Nanobody edits at the pocket of a bacterial peptidyl-prolyl cis-trans isomerase

A glutamate stands out on one loop of this bacterial peptidyl-prolyl cis-trans isomerase, a negative charge beside a pocket of aromatic and aliphatic side chains. The binder is a 121-residue nanobody (VHH), numbered sequentially rather than by an antibody scheme. All structures and binding outcomes here are computed, and none has been tested experimentally.

Target: MYKFLVIILIALSFAACKKEEKAQKQEVTPAKPAQLKEIQIPDNVMTTDSGLQYIVLEEGNGVQPQKGQEVSAHYTGMLMSGKKFDSSYDRNEPIVFHVGVGEMIPGFDEGVFTMKTGEKRRLFIPSNLAYGEGGIPGVIPPNATLVFDVELVAVKQ

Starting binder: DVQLQESGGGSVQAGGSLTLSCTASGLFVSIYSMGWYRQAPGKERELIATISSGGSPYYKDSVQGRFIITRDNTGDNTKSTVTLQMNRLKPEDTAVYYCNTRDPPFGGETWGQGTRVTVSS

Here is the predicted structure of the unmutated complex.
């Protein structure tokens, strides 16, 4: 799913709101972005030694992965503004990776490593455990804290 | 699109060493994680080693202490070369070795075409 699709749709709607009225080169205010629900870090957030923060949204009762095991997880990644930048749900397929081994950004990796199958968490990942000062141009701003809602779907034997 | 180029495979006697190389080319490849996997005949592909964009390595237990993964990025962030130094090779290390990278933030994987390593007794 394209990360800017919501903005494009709003912009298209604004542009398709055509200027049938002639002589209307009036100053056009920019289209209001899709309403975003800013994310707040709750007072009861858990903080790990690395600085990763999280809350448990649903308890799991399955197995916890061991380092290097293959796992599948669903996620939705957002900026603190509430803007979604990526989601496995948009692809109808969980992401598959080896946990605890640096295949994913450190905060996501640590977060999933400590979950049990069936658990859901919201992770608040400081930039030093994510994409740092560089970010990802056009996608993740510099020094961004990332928010991930994560479900650990399965741990492969 | 990220492009991967692998090299360094071949045949060696048990106890010998080989170095595998994988160069990833593309925009911002310096922020990709990269790894090495192998597939022996009749077996599933298995993770051997990974290295984060920051250079932190992980090794599967069976190669820990024998294999060394390192990473060198160009200053313009358009190329990243990952090297797997394989020491004290055993016949059990015989496999096709694949380089892998994952497109950030959590995009699709790109796989190399594989390089064969044969370790004879």
């Amino acid at each position: 799913m394209y990360k800017f699709l919501v903005i494009i749709l709003i912009a298209l709607s604004f542009a398709a709101c055509k200027k049938e009225e002639k002589a209307q080169k009036q100053e056009v205010t920019p289209a209001k972005p899709a309403q975003l629900k800013e994310i707040q870090i709750p007072d009861n957030v858990m903080t790990t030694d690395s600085g990763l923060q999280y809350i448990v949204l649903e308890e799991g009762n399955g197995v916890q992965p061991q380092k290097g095991q293959e796992v599948s997880a669903h996620y939705t990644g957002m900026l603190m503004s509430g803007k979604k930048f990526d989601s496995s749900y948009d692809r109808n397929e969980p992401i598959v990776f080896h946990v605890g081994v640096g295949e994913m950004i450190p905060g996501f990796d640590e977060g999933v490593f400590t979950m049990k199958t069936g658990e859901k968490r919201r992770l608040f990942i400081p930039s030093n455990l994510a994409y740092g000062e560089g970010g990802i141009p056009g996608v993740i701003p510099p020094n961004a804290t990332l928010v991930f809602d994560v479900e650990l779907v399965a741990v492969k034997q | 699109d990220v492009q991967l180029q692998e090299s360094g495979g071949g045949s060696v006697q048990a106890g010998g060493s080989l170095t595998l190389s994988c160069t990833a080319s593309g925009l911002f490849v310096s922020i990709y994680s990269m790894g090495w996997y192998r597939q022996a005949p009749g077996k599933e592909r298995e993770l051997i080693a990974t290295i984060s964009s920051g250079g932190s390595p992980y090794y599967k237990d069976s190669v820990q202490g024998r294999f060394i993964i390192t990473r060198d990025n160009t200053g313009d962030n358009t190329k990243s070369t990952v090297t797997l130094q394989m020491n004290r090779l055993k016949p059990e290390d015989t496999a096709v070795y694949y380089c892998n990278t994952r497109d950030p933030p959590f995009g699709g994987e790109t796989w190399g075409q594989g390089t064969r390593v044969t370790v004879s007794s």

The glutamate is target E103, initially contacted by binder S33 and Y37. Binder F106, in CDR3, occupies the pocket formed by target Y75, I95, M104, I105, F108 and F148. Each trial edits the baseline, the best design so far.

Trial 1. T50I is predicted to make the binder bind far better. In CDR2, T50 hydrogen-bonds to the backbone of target V101, whereas I50 rests against target E103. Binder S52 gains contact with target G102, although binder Y37 loses its hydrogen bond to E103 and binder E109 comes near that like charge. Nonpolar contact with the glutamate's carbon stem seems to outweigh these costs. T50I enters the baseline.

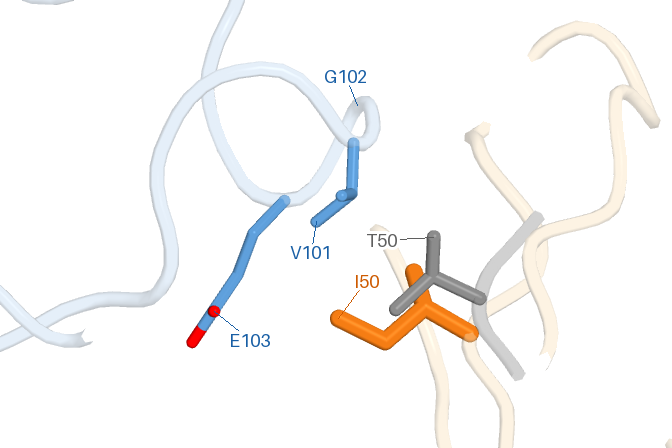
T50I near target V101, G102 and E103, with the old side chain gray, the new one orange and target residues blue. These views use one predicted model apiece and draw its polar contacts as dashes; the text goes by what most predictions agree on, which may be fewer bonds.

Trial 2. Flagging D103R/P104F: probably tighter than the baseline. In CDR3, P104 touches target I136, but F104 reaches into the pocket among Y75, I95, M104, I105, F108 and F148, its backbone hydrogen-bonding to target Y131. Binder F106 moves out to target D86, R91 and V139. D103 has no steady contact, and R103 only grazes target I95. The new ring placement is a plausible cause, though neither edit is isolated. Both are carried forward.

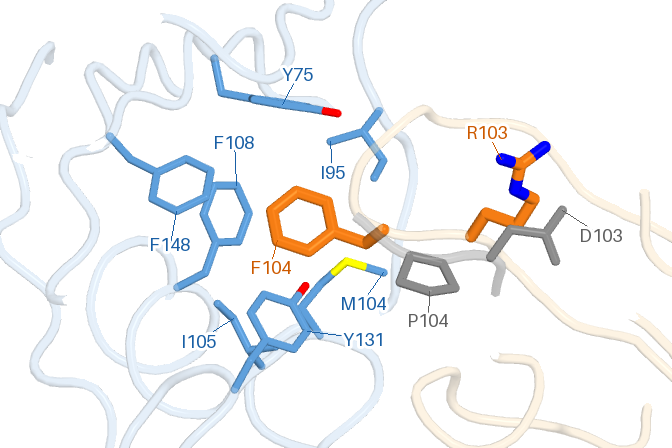
D103R/P104F with target Y75, I95, M104, I105, F108, Y131 and F148.

Trial 3. Carrying I50V/Y58R/P105Y, the modeled complex appears far less stable than the baseline. No reliable pose emerges, so the new contacts are unknown. The edits shorten the side chain against target E103, replace a CDR2 ring lying on target K67 and V101 with a positive charge, and enlarge the CDR3 proline nestled among target F85, D86, Y131 and I136. Any could be responsible, and none is kept.

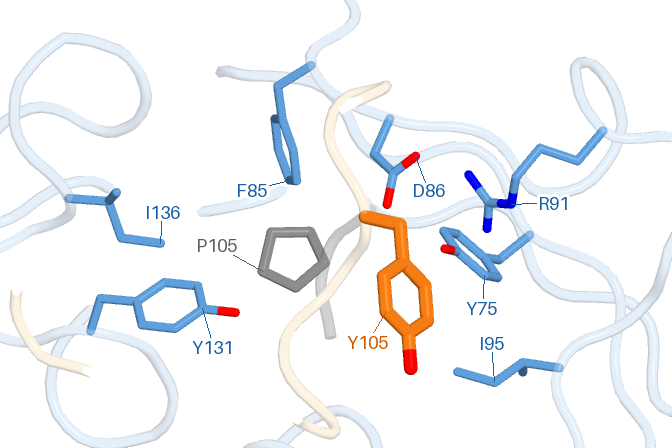
P105Y with target Y75, F85, D86, R91, I95, Y131 and I136.

Trial 4. Against the target, the R102F/F104W form is predicted to perform far worse than the baseline. Its placement is uncertain. In the baseline, CDR3 residue R102 forms a salt bridge with target E103, hydrogen-bonds to the V96 backbone and lies along F97. Phenylalanine cannot supply those polar interactions, and tryptophan may be too large for the pocket. The baseline stands.

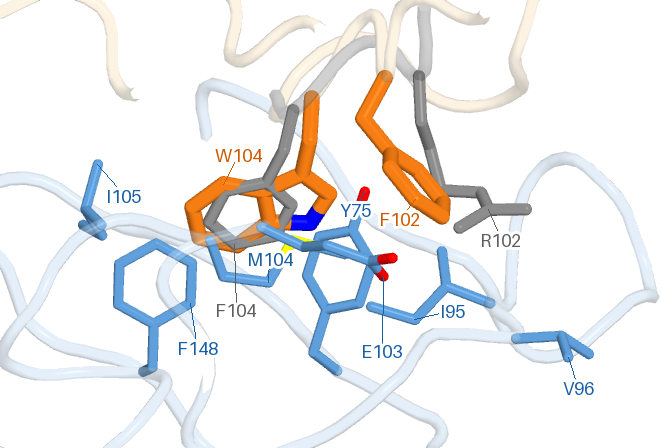
R102F/F104W with target Y75, I95, V96, E103, M104, I105 and F148.

Trial 5. Honestly, the R102I/F104P mutant looks like a large step backward in predicted binding. The binder adopts a different pose. I102 meets target I136 instead of pairing with E103, and P104 lies by target F85, Y131 and I136 rather than deep in the pocket. Losing the charge and the ring together may leave too little to hold the earlier orientation. Both edits are dropped.

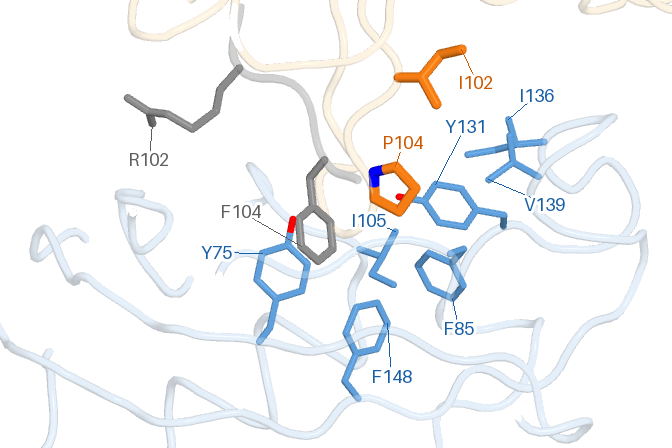
R102I/F104P with target Y75, F85, I105, Y131, I136, V139 and F148.

Trial 6. With F28L/Y58A/F104V, binding is expected to fall sharply relative to the baseline. Modeling settles on no dependable arrangement. Each edit removes an aromatic ring: F28 in CDR1 from target I136 and P137, Y58 from target K67 and V101, and F104 from the pocket. Smaller side chains presumably cover these surfaces less well, but their effects cannot be separated. The baseline is unchanged.

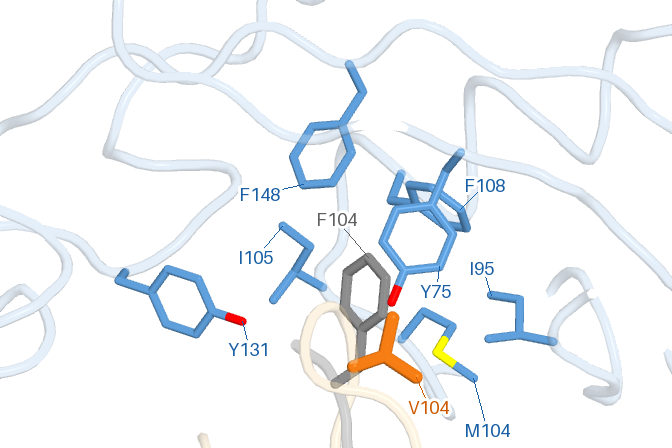
F104V with target Y75, I95, M104, I105, F108, Y131 and F148.

Trial 7. I50T/P105N is predicted to make the binder bind far worse. Polar side chains replace the isoleucine against target E103 and the proline against target F85, D86, Y131 and I136. Lost nonpolar contact is one possibility, but without a trustworthy pose the contacts cannot explain the result. Neither edit is kept.

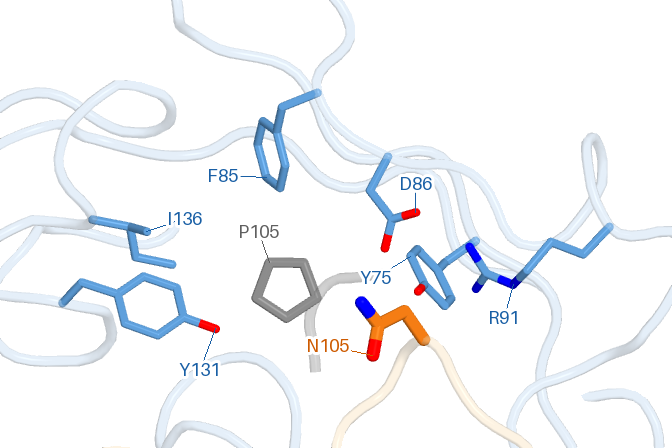
P105N, laid onto the earlier design's pose, with target Y75, F85, D86, R91, Y131 and I136.

Trial 8. Flagging F106G: probably much looser than the baseline. F106 leans on target D86 and V139 while its backbone hydrogen-bonds to D86 and R91. G106 retains only the bond to D86, and binder E109 approaches the like charge of target E103. With the rest of this loop unchanged, glycine apparently gives up the ring's contacts and the R91 bond without compensation. F106 stays in the baseline.

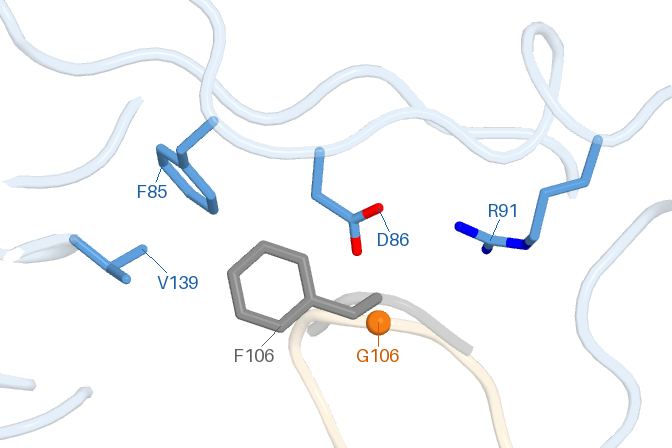
F106G with target F85, D86, R91 and V139.

Trial 9. Carrying F104I/F106E, the modeled complex appears much less stable than the baseline. I104 still reaches target M104 and F108 but misses the rest of the pocket and the Y131 hydrogen bond. E106 merely brushes target D86, losing the backbone bonds and the V139 contact. An underfilled pocket and an acid beside an acid are both plausible costs. Both edits are dropped.

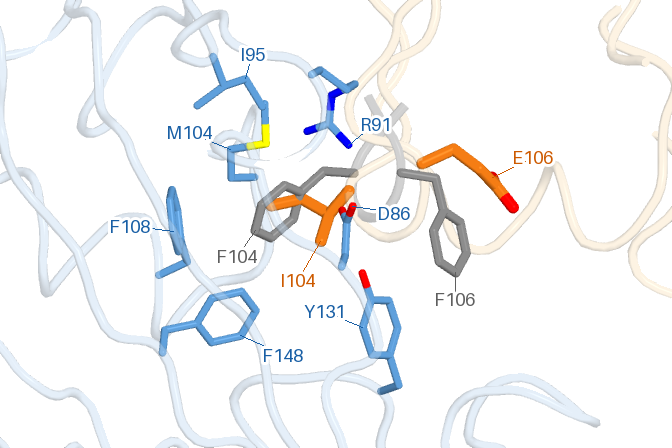
F104I/F106E with target D86, R91, I95, M104, F108, Y131 and F148.

Trial 10. The I50L/F106R/G107L form is predicted to perform worse than the baseline. L50 spreads beyond target E103 to V101 and G102, and L107 rests on target R91 and I95, where glycine made only glancing contact. R106 keeps the backbone bond to target D86 but loses the R91 bond and the V139 contact, while binder F28 leaves target I136. The added nonpolar contact seems not to offset those losses. The baseline holds.

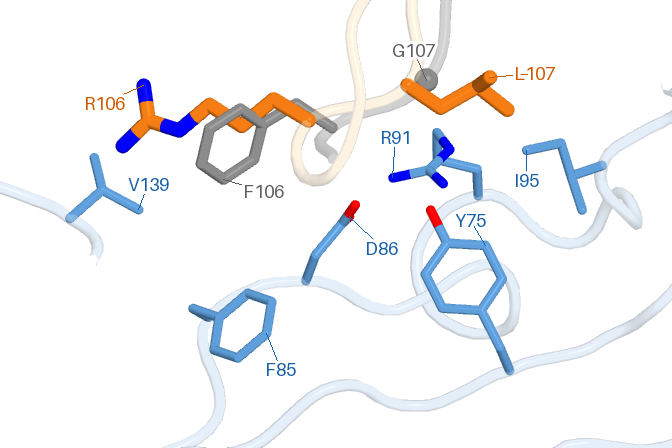
F106R/G107L with target Y75, F85, D86, R91, I95 and V139.

Trial 11. The P105D mutant looks like a step backward in predicted binding. D105 touches target I136 and V139, giving up proline's contacts with F85, D86 and Y131. Binder F28 and I31 leave target I136, and F104 loses target I95. Binder Y32, Y37 and E44 gain contacts with target Y131, E103 and K156, respectively. In this version of the loop, the exchange apparently costs more than it returns, and P105 stays.

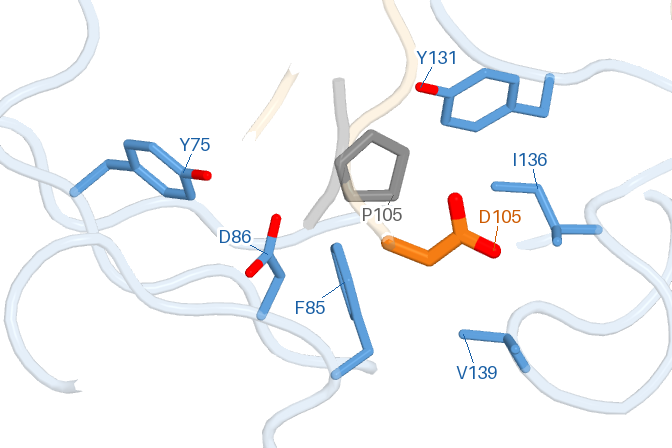
P105D with target Y75, F85, D86, Y131, I136 and V139.

Trial 12. With I50T alone, binding is expected to drop steeply relative to the baseline. T50 recovers its hydrogen bond to the target V101 backbone, and binder Y37 recovers its bond to target E103, but isoleucine's contact with E103 is gone. This mirrors trial 1 and suggests that nonpolar fit matters more here than those hydrogen bonds. I50 is retained.

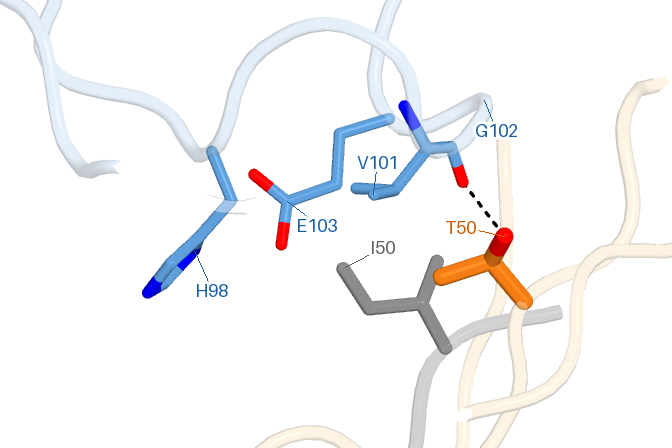
I50T with target H98, V101, G102 and E103.

Trial 13. R102K/P105D/F106G is predicted to make the binder bind better. K102 keeps the salt bridge to target E103, gives up arginine's bond to V96 and lies along F97, E103 and M104. D105 touches only target I136, while G106 preserves the backbone bonds to target D86 and R91. Binder S33 shifts its hydrogen bond from target E103 to G102, and binder Y37 and E44 engage target E103 and K156.

P105D and F106G are each unfavorable alone, so their effects evidently depend on their neighbors. Replacing both the rigid proline and the bulky ring may let the loop settle differently around lysine, but no variant isolates R102K. All three edits enter the baseline.

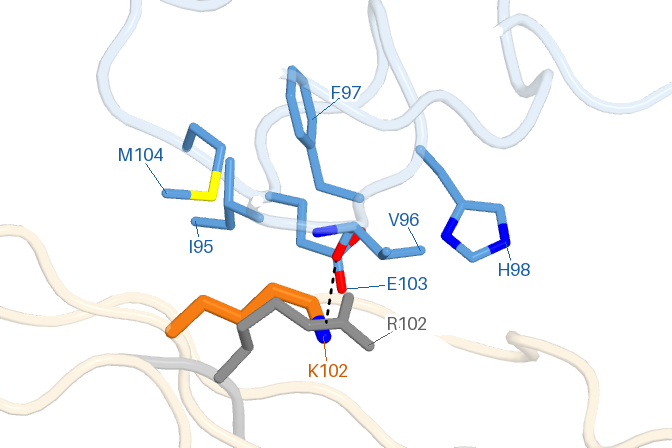
R102K with target I95, V96, F97, H98, E103 and M104.

Trial 14. Flagging I50Q/G106E: probably far looser than the baseline. Q50 still lies against target E103, though with a polar side chain. E106 loses glycine's backbone bonds to target D86 and R91 and scarcely reaches D86. As in trial 9, charge repulsion may contribute, but glutamine could share the blame. Neither edit is kept.

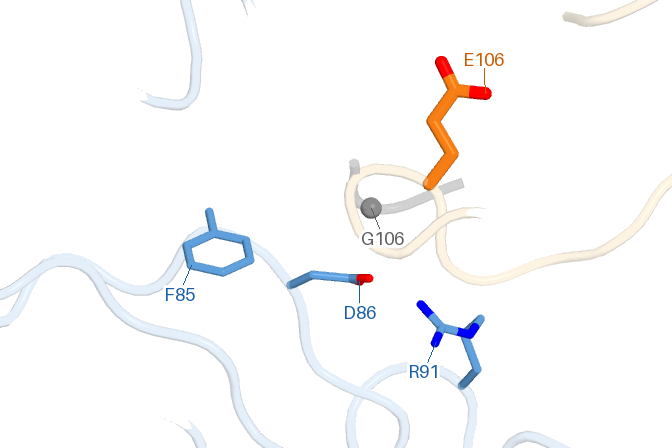
G106E with target F85, D86 and R91.

Trial 15. Carrying I31F/K102R/G106P, the modeled complex appears far less stable than the baseline. In CDR1, I31 touches target I136, whereas F31 meets Y131. R102 keeps the salt bridge to target E103 and regains the V96 bond. P106 only skims target D86 and R91, without the backbone bonds. Proline lacks an amide hydrogen and restricts the backbone, making it a suspect, though its effect is not isolated. The baseline stands.

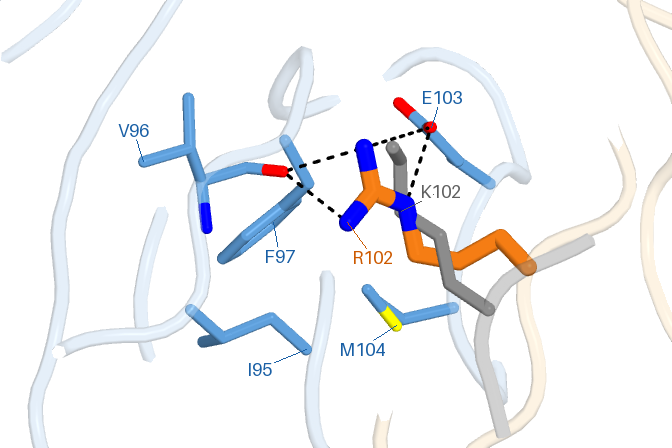
K102R with target I95, V96, F97, E103 and M104.

The best design overall comes from trial 13. It carries T50I/R102K/D103R/P104F/P105D/F106G, has a confidently modeled interface, and is predicted to bind far better than the start.

Final binder: DVQLQESGGGSVQAGGSLTLSCTASGLFVSIYSMGWYRQAPGKERELIAIISSGGSPYYKDSVQGRFIITRDNTGDNTKSTVTLQMNRLKPEDTAVYYCNTKRFDGGGETWGQGTRVTVSS

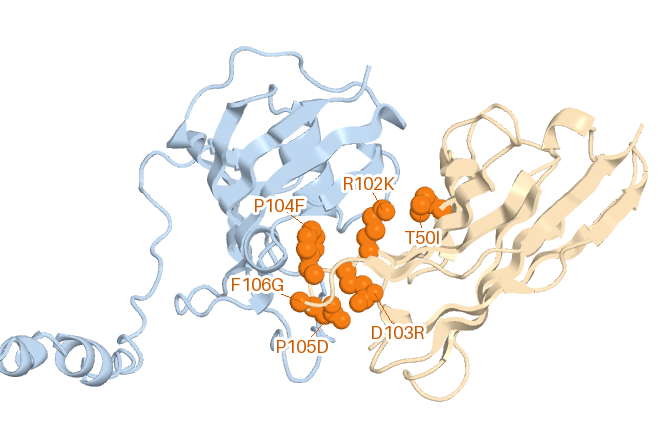
The whole final complex, with the target pale blue, the binder pale orange and side chains that differ from the start as orange spheres.

For this target, the predictions favor a phenylalanine in the pocket lined by Y75, M104, I105, F108 and F148, best supplied from binder position 104. Beside target E103 they favor isoleucine at binder 50, the best-isolated preference, and a positive side chain at 102, lysine in the best design. At binder 106 they favor a backbone that hydrogen-bonds to target D86 and R91. Supporting contacts come from binder F28, I31 and Y32 around target Y131, I136 and P137, from Y58 on target V101, and from E44 paired with target K156.

The predictions argue against threonine at binder 50. Less directly, since these edits come in combinations, they argue against replacing F104, removing the charge at 102, or placing glutamate or proline at 106. They favor D105 and G106 only as a set with K102, so these neighboring CDR3 positions are best judged together.